Target, an OmpR/PhoB-type domain-containing protein from Eubacteriales: MRVNLSNSSLQNRYFQEQEEVIQMSGMNEHLLNFKGLMIDEVQRVIIRENQEIELTYTEFEILKLFAKHPGIVFSKEQIYDIVWKESYSGDYNIVMSHIRNIREKIEDNPSKPSYIQTVWGVGYRFNKNLIA

Starting design, a 71-residue minibinder: NLERAIEEFRHALRGFNRYKRRFERALERYRRNPGDEDARRRADIAAWDLMEAAWQLMSAARKLERALRRQ

Backbone model:
């Protein structure tokens, strides 16, 4: 029953189940809600418009970094250092490739992204206007 | 629809050309003065912007290709 979350009642059931878990554990700060996107950082679950979205481990870590800091601009070096926990080596293709893959999975139009925005000449940020 | 996809492609192409020119200028400055760390950093930033513009152009081109198939 977990293959396809295709309607709002399934999403509502998921939220109700998470509320019960959170109330028992006291860990409600791990749900990140945005317009059209929900991220559970503890269970590593992403729901986009009533569908569960599968990200790789690294893609999830990048999305989590952005979603926890809406409006904050991160350079490619900062993203690498935080997510890979290493000094940036100059291979910025890997950061851009992961952001592209995330956009293909969560954006309606990856050529005009609304969640992960390009800040030209600087880096990337999560759109703070999507905070629910 | 096809008309929207064409306009999105044209917009992305204009962006790509803008960032191509920016990169060419930054690269030329760096090549004239390769020991200048600031010139190297600026060329790296410009290369990053150009690759981002290229990916956005590719995304728009894929959308346009799909719209042409539906004709």
């Amino acid at each position: 029953m977990r293959v396809n979350l295709s309607n709002s009642s399934l999403q509502n059931r998921y939220f109700q189940e998470q509320e019960e878990v959170i109330q028992m554990s006291g860990m409600n700060e791990h749900l990140l809600n945005f317009k059209g996107l929900m991220i559970d950082e503890v269970q590593r679950v992403i729901i986009r418009e009533n569908q569960e979205i599968e990200l790789t481990y690294t893609e999830f870590e990048i999305l989590k970094l952005f979603a926890k800091h809406p409006g904050i601009v991160f350079s490619k070096e900062q993203i690498y250092d935080i997510v890979w926990k290493e000094s940036y080596s100059g291979d910025y293709n890997i950061v851009m490739s992961h952001i592209r893959n995330i956009r293909e999975k969560i954006e309606d139009n990856p050529s005009k992204p609304s969640y992960i925005q390009t800040v030209w000449g600087v880096g990337y940020r999560f759109n703070k206007n999507l905070i629910a | 629809n096809l008309e929207r996809a064409i306009e999105e492609f044209r917009h992305a192409l204009r962006g790509f050309n803008r960032y191509k020119r920016r990169f060419e200028r930054a690269l030329e400055r760096y090549r004239r003065n390769p020991g200048d760390e600031d010139a190297r950093r600026r060329a790296d930033i410009a290369a990053w912007d150009l690759m981002e513009a290229a990916w956005q152009l590719m995304s728009a081109a894929r959308k346009l290709e799909r719209a042409l198939r539906r004709q």

The site on the target combined helical residues (K76, M96, R100, R103, E104), strand residues (T118, V119, V122 to Y124) and two loops (N109 to P113, and W120 with G121). The binder addressed it mainly with its second helix, which ran across the site from I45 to R62, while Y19 on the first helix rested against target W120. All structures and binding effects described here were inferred by computation, and none was measured. Each candidate was built from, and compared with, the best design up to that point, called the reference. Mutations always refer to the binder.

The first candidate combined E52K, Q56L and R62E on the second helix, and its predicted binding was weaker. In the reference, E52 formed a salt bridge with target R103 and hydrogen bonds with T118 and Y124, Q56 lay against target W120, and R62 paired with target E104. The candidate could not be placed on the target with confidence. Both charge reversals would put like charges where a salt bridge had been, a plausible cause, although the three effects could not be separated. The starting design remained the reference.

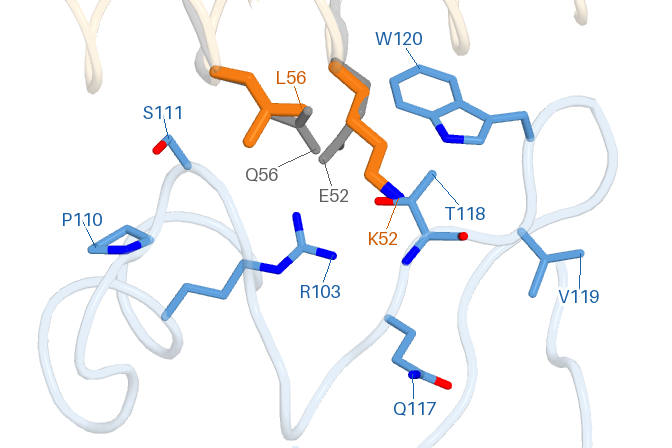
E52K and Q56L overlaid on the reference pose near target R103, T118 and W120, with old side chains gray, new ones orange and target residues blue. Only one of the repeated predictions is pictured each time, with dashes for its possible hydrogen bonds; only those that persist from model to model count as bonds in the text.

The single mutation H11E, on the first helix, gave a predicted gain. Histidine had made no lasting contact with the target, whereas glutamate formed a salt bridge with target K112. A negative charge within reach of this loop lysine evidently gave the first helix another point of attachment. E11 was carried forward.

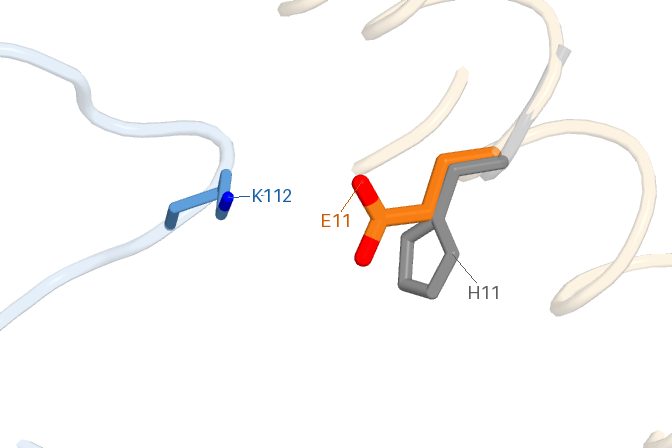
H11E beside target K112.

Next came D49S, E52R and S59R, which together caused a large predicted loss. Binder D49 had packed against target W120 and hydrogen-bonded to the backbone of G121, while S59 had bonded to the backbone of target S111. No reliable pose emerged for the candidate. Arginine at 52 would face target R103 with the same charge, and serine at 49 might be too short to reach its partner, but neither explanation was tested alone. The mutations were discarded.

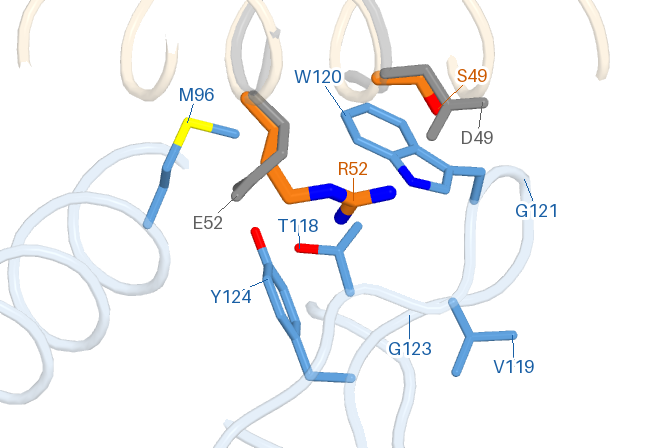
E52R and D49S overlaid on the reference pose near target T118, W120, G121 and Y124.

With W48F, K63L and L68I, predicted binding was essentially unchanged. Phenylalanine at 48 kept the packing against target K76, M96 and Y124, but gave up contact with Y92 and N93 and, lacking the indole NH, the hydrogen bond to Y124. Leucine at 63 settled against target N109, which lysine had only grazed, and binder E8 came to lie against target K112. Position 68 stayed clear of the target. Small gains and losses may have cancelled, and the reference was retained.

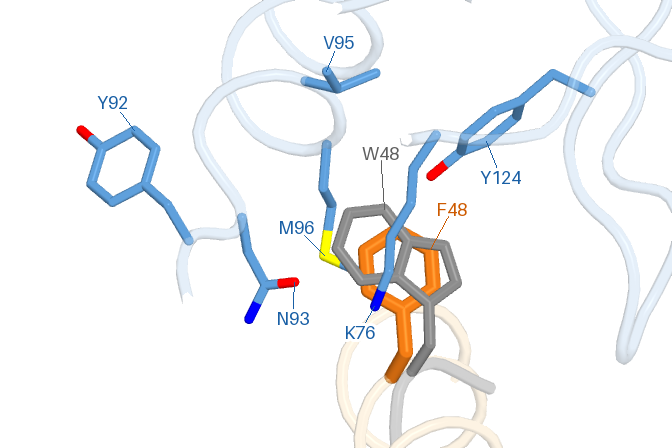
W48F among target K76, Y92, N93, M96 and Y124.

The pair E8N and E11K made predicted binding much weaker. These first-helix glutamates had held a target loop, E8 through a hydrogen bond to N109 and E11 through the salt bridge to K112. The new pose was too uncertain to interpret. Removing both acids and setting a lysine opposite K112 would be expected to turn attraction into repulsion, and the pair was dropped.

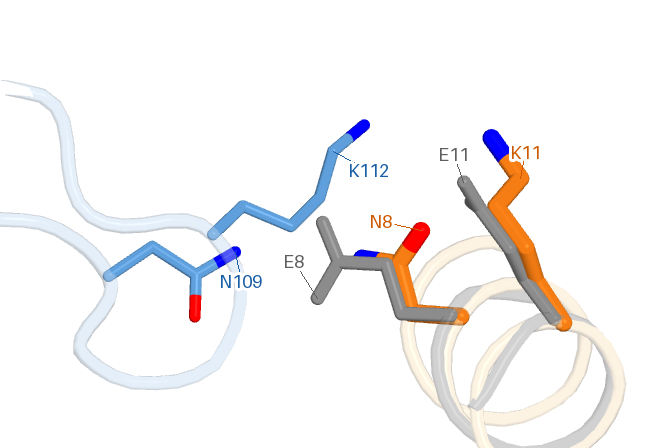
E8N and E11K overlaid on the reference pose beside target N109 and K112.

A candidate carrying D49E, E52M and A60M was expected to be a much weaker binder. It too lacked a trustworthy pose. Methionine at 52 could offer neither the charge for target R103 nor the oxygens for T118 and Y124. In addition, glutamate lengthened the side chain that had reached the target G121 backbone, and methionine added bulk where A60 had just brushed target S111. Any of these could have contributed, and none was kept.

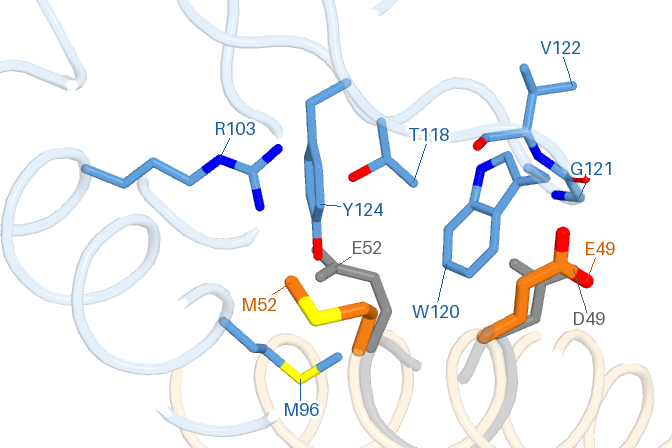
E52M and D49E overlaid on the reference pose near target R103, T118, W120, G121 and Y124.

Three first-helix mutations, E8D, N17R and R29A, produced a predicted gain. Aspartate at 8 preserved the hydrogen bond to target N109 and added a salt bridge to K112, so that D8 and E11 now shared this lysine. Positions 17 and 29 had no steady contact with the target before or after. The shorter acid was the visible change at the interface, although indirect effects of the other two could not be excluded. All three entered the reference.

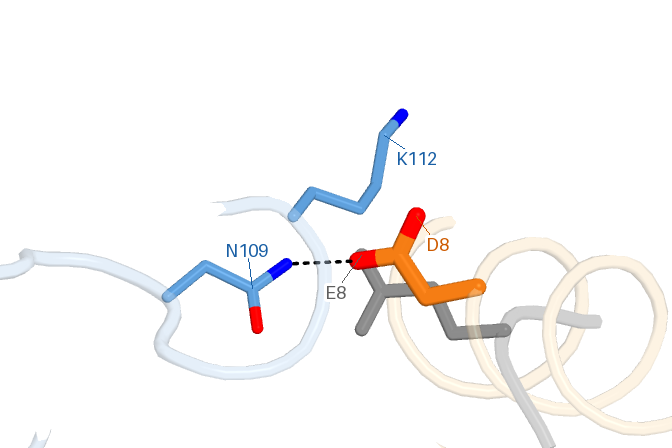
E8D beside target N109 and K112.

M51Y, made alone on the second helix, brought a large predicted loss. The flexible binder methionine had packed against target M96, and with tyrosine in its place the complex could not be modelled confidently. A broad, rigid ring may have been hard to accommodate against this target helix. M51 stayed.

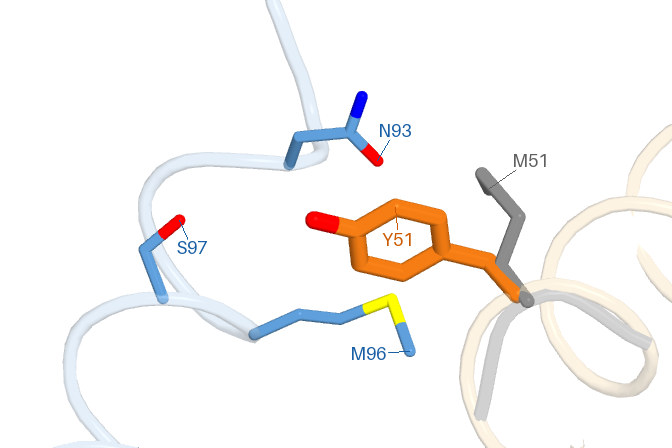
M51Y near target N93, M96 and S97.

Predicted binding was also much weaker after Y19R. The tyrosine ring had rested against target W120, and the arginine variant yielded no dependable pose. Arginine can stack on tryptophan, but here a flexible, charged side chain was apparently a poor substitute for the aromatic one. The reference kept Y19.

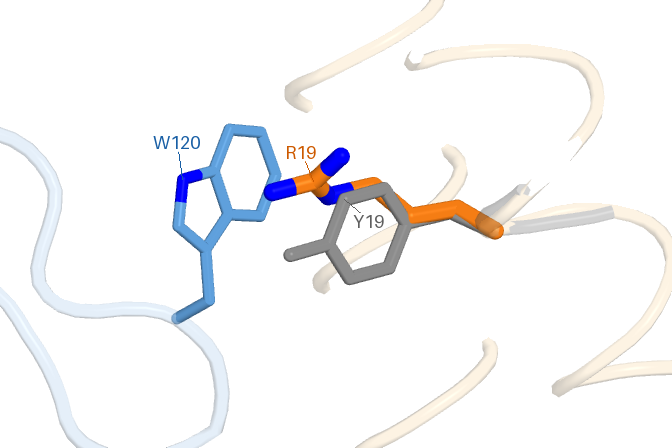
Y19R overlaid on the reference pose beside target W120.

The combination of E52I, A60I and K63M led to a large predicted loss. Binder A60 and K63 had made only glancing contact with target S111 and N109, whereas E52 had been bonded to R103, T118 and Y124. Without a credible pose, the cause remained an inference, but isoleucine could supply none of those polar interactions. Like the earlier candidates that replaced E52, this one was rejected.

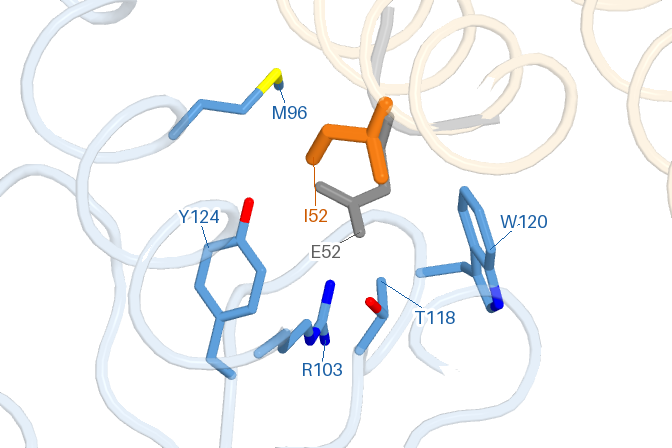
E52I overlaid on the reference pose among target R103, T118, W120 and Y124.

M51Q was expected to give a weaker binder. Glutamine still packed against target M96 and even added a hydrogen bond to N93, so the contacts alone did not explain the result. A long polar side chain may have paid more for shedding water than the new bond returned. Methionine was again retained.

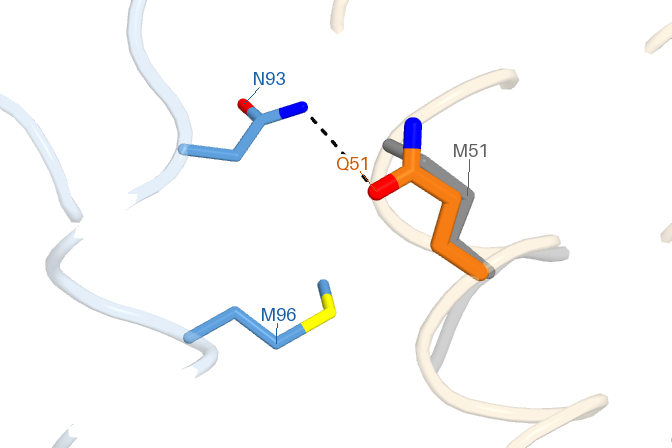
M51Q beside target N93 and M96.

K63L was then tested by itself, and predicted binding was stronger. As before, leucine packed against target N109, which lysine had scarcely reached. The mutation also removed a positive charge near a loop that carried target K112, which may have helped. Its benefit had not been apparent alongside W48F and L68I in an earlier background. L63 joined the reference.

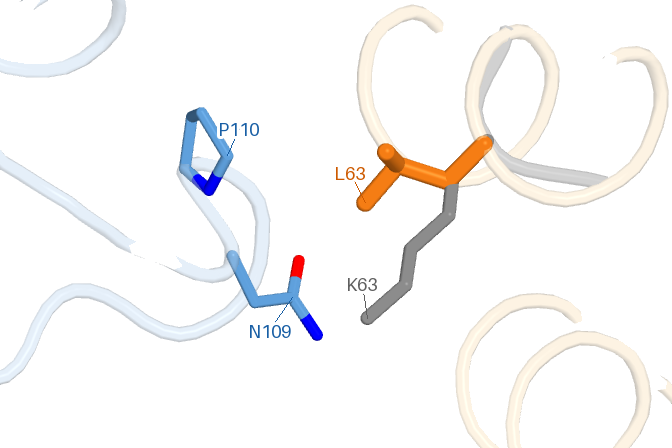
K63L beside target N109 and P110.

Y19R and M51Y, now introduced together, gave a predicted loss. This time the contacts could be read: binder R19 lay against target W120 and Y51 against M96, the same partners as before. However, binder W48 lost both its packing and its hydrogen bond with target Y124. The tyrosine, one helical turn from W48, may have disturbed its seating, although R19 could also have played a part. Neither mutation was adopted.

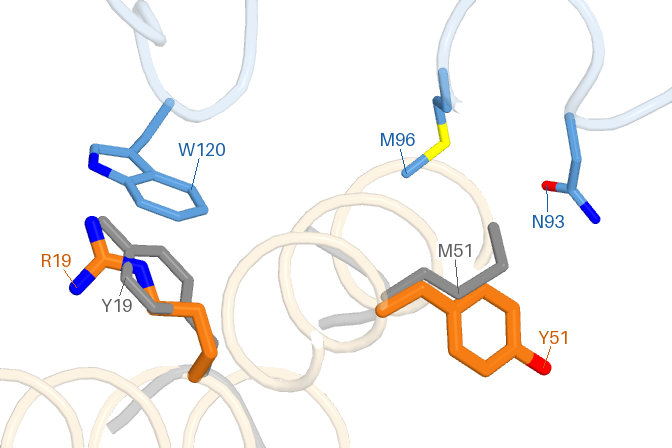
M51Y and Y19R with target N93, M96 and W120.

For E11H, D44E and W48Y, the result was a large predicted loss. Restoring histidine at 11 removed its salt bridge with target K112, undoing an earlier gain. Tyrosine at 48 kept contact with target K76 and M96 but lost Y92, N93 and Y124, and position 44 made no steady contact with either acid. Two separate parts of the interface had thus been thinned at once, and the reference stood.

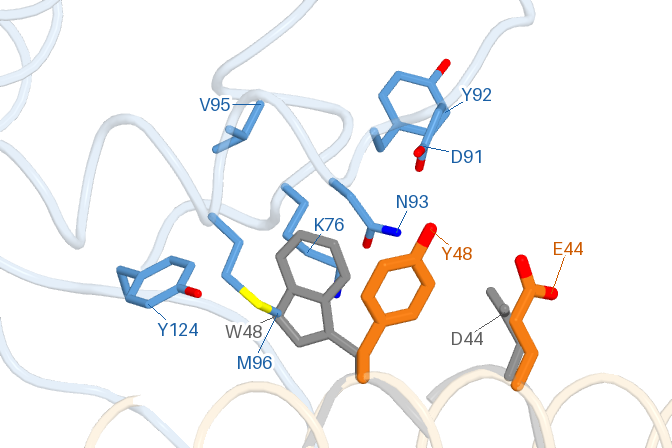
W48Y and D44E in the region of target K76, Y92, M96 and Y124.

The candidate with D8E and Q56Y had weaker predicted binding. Tyrosine at 56 kept the contacts with target S111 and W120, added packing against P113 and T118, and hydrogen-bonded to R103 and T118. Against this, the longer acid at 8 lost its salt bridge to target K112, binder W48 lost its hydrogen bond to Y124, and binder S59 no longer packed against P110. New contacts at one position apparently did not make up for those lost elsewhere, and the pair was set aside.

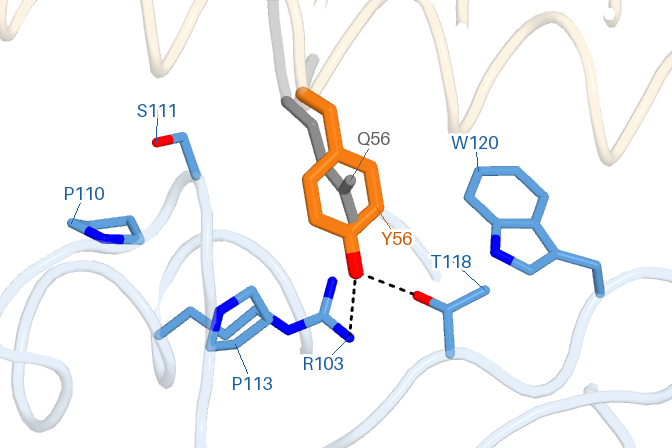
Q56Y among target R103, S111, P113, T118 and W120.

W48F, Q56L and S59I, all on the second helix, gave a predicted gain. Phenylalanine packed against target K76, Y92, M96 and Y124, without tryptophan's hydrogen bond or its contact with N93. Leucine at 56 kept target S111 and W120 as partners, and isoleucine at 59 kept P110 and S111 while giving up serine's bond to the backbone. Elsewhere, binder W55 gained contact with target R103 and L63 lost contact with N109. Nonpolar packing seemed to outweigh the lost hydrogen bonds, although no single mutation could be credited. All three were carried forward.

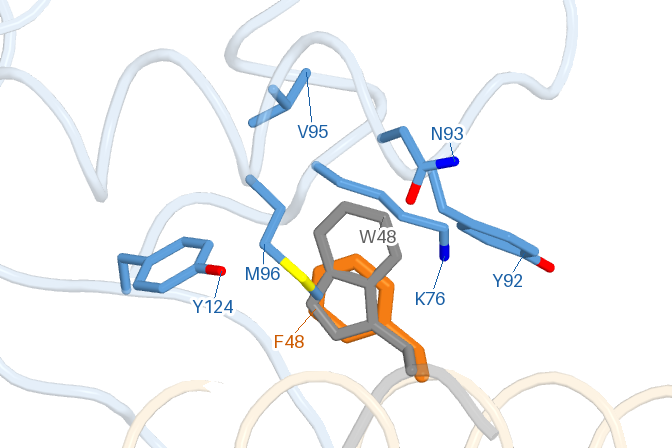
W48F among target K76, Y92, M96 and Y124.

M51T made predicted binding stronger. Threonine still packed against target M96, while binder F48 gained contact with G123 and lost K76 and Y92, and binder W55 lost R103. The contacts offered no simple explanation. Since tyrosine and glutamine had both fared worse than methionine, a compact side chain may have let the helix settle more comfortably on the target. T51 became part of the reference.

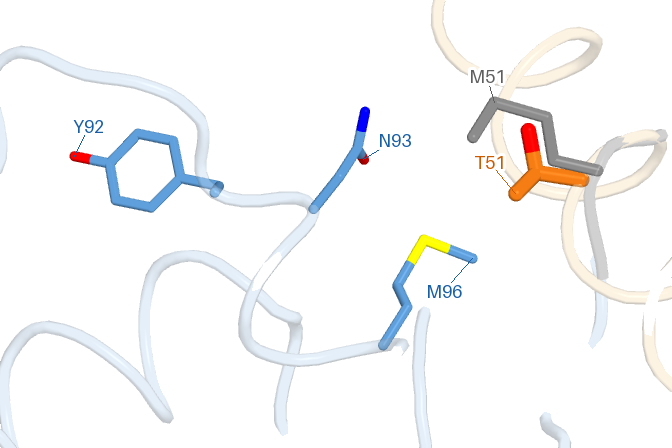
M51T near target Y92, N93 and M96.

With G15R and W55I, the design was expected to be a stronger binder. Glycine on the first helix had made no steady contact, whereas arginine packed against target W120 and would also be expected to favor the helical conformation. Isoleucine at 55 kept tryptophan's contact with target R100 and added M96, and binder I59 now reached R100 as well. Either mutation, or both, could have produced the gain, and both were kept.

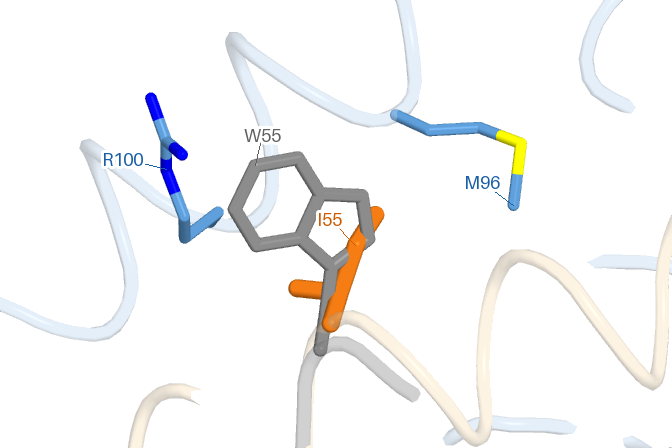
W55I beside target M96 and R100.

That candidate was the best overall, with a confidently modelled interface and predicted binding far stronger than that of the starting design. It carried E8D, H11E, G15R, N17R, R29A, W48F, M51T, W55I, Q56L, S59I and K63L.

Final design: NLERAIEDFREALRRFRRYKRRFERALEAYRRNPGDEDARRRADIAAFDLTEAAILLMIAARLLERALRRQ

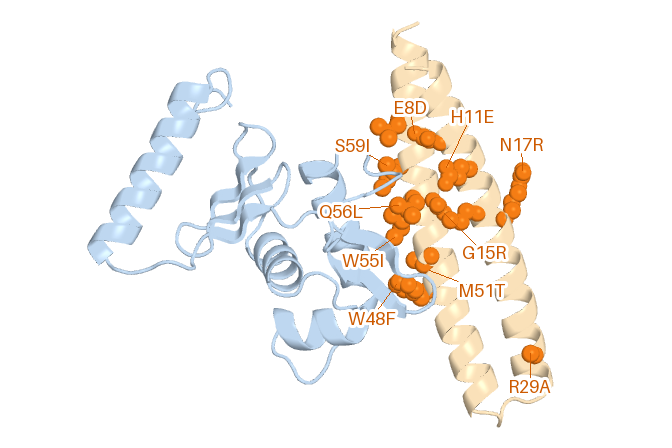
The whole final complex, with the target pale blue, the binder pale orange and side chains that differ from the start shown as orange spheres.

Taken together, the predictions favored a binder with a few well-placed charges amid close packing. Glutamate at 52 joined target R103, T118 and Y124, and every candidate that replaced it fared worse, though always with other mutations present. Aspartate at 8 and glutamate at 11 complemented target K112, while D49 held the G121 backbone and R62 paired with E104. Target W120 was surrounded by binder R15, Y19, D49, E52, A53 and L56, with tyrosine preferred to arginine at 19.

Along the rest of the second helix, the predictions favored phenylalanine at 48 against target M96 and Y124, a compact threonine at 51, and branched nonpolar side chains at 55, 56 and 59. Leucine was also preferred to lysine at 63, although its contact with N109 did not persist. They argued against positive charge facing target R103 or K112, against tyrosine or glutamine at 51, and against adding hydrogen bonds at the expense of contacts already in place.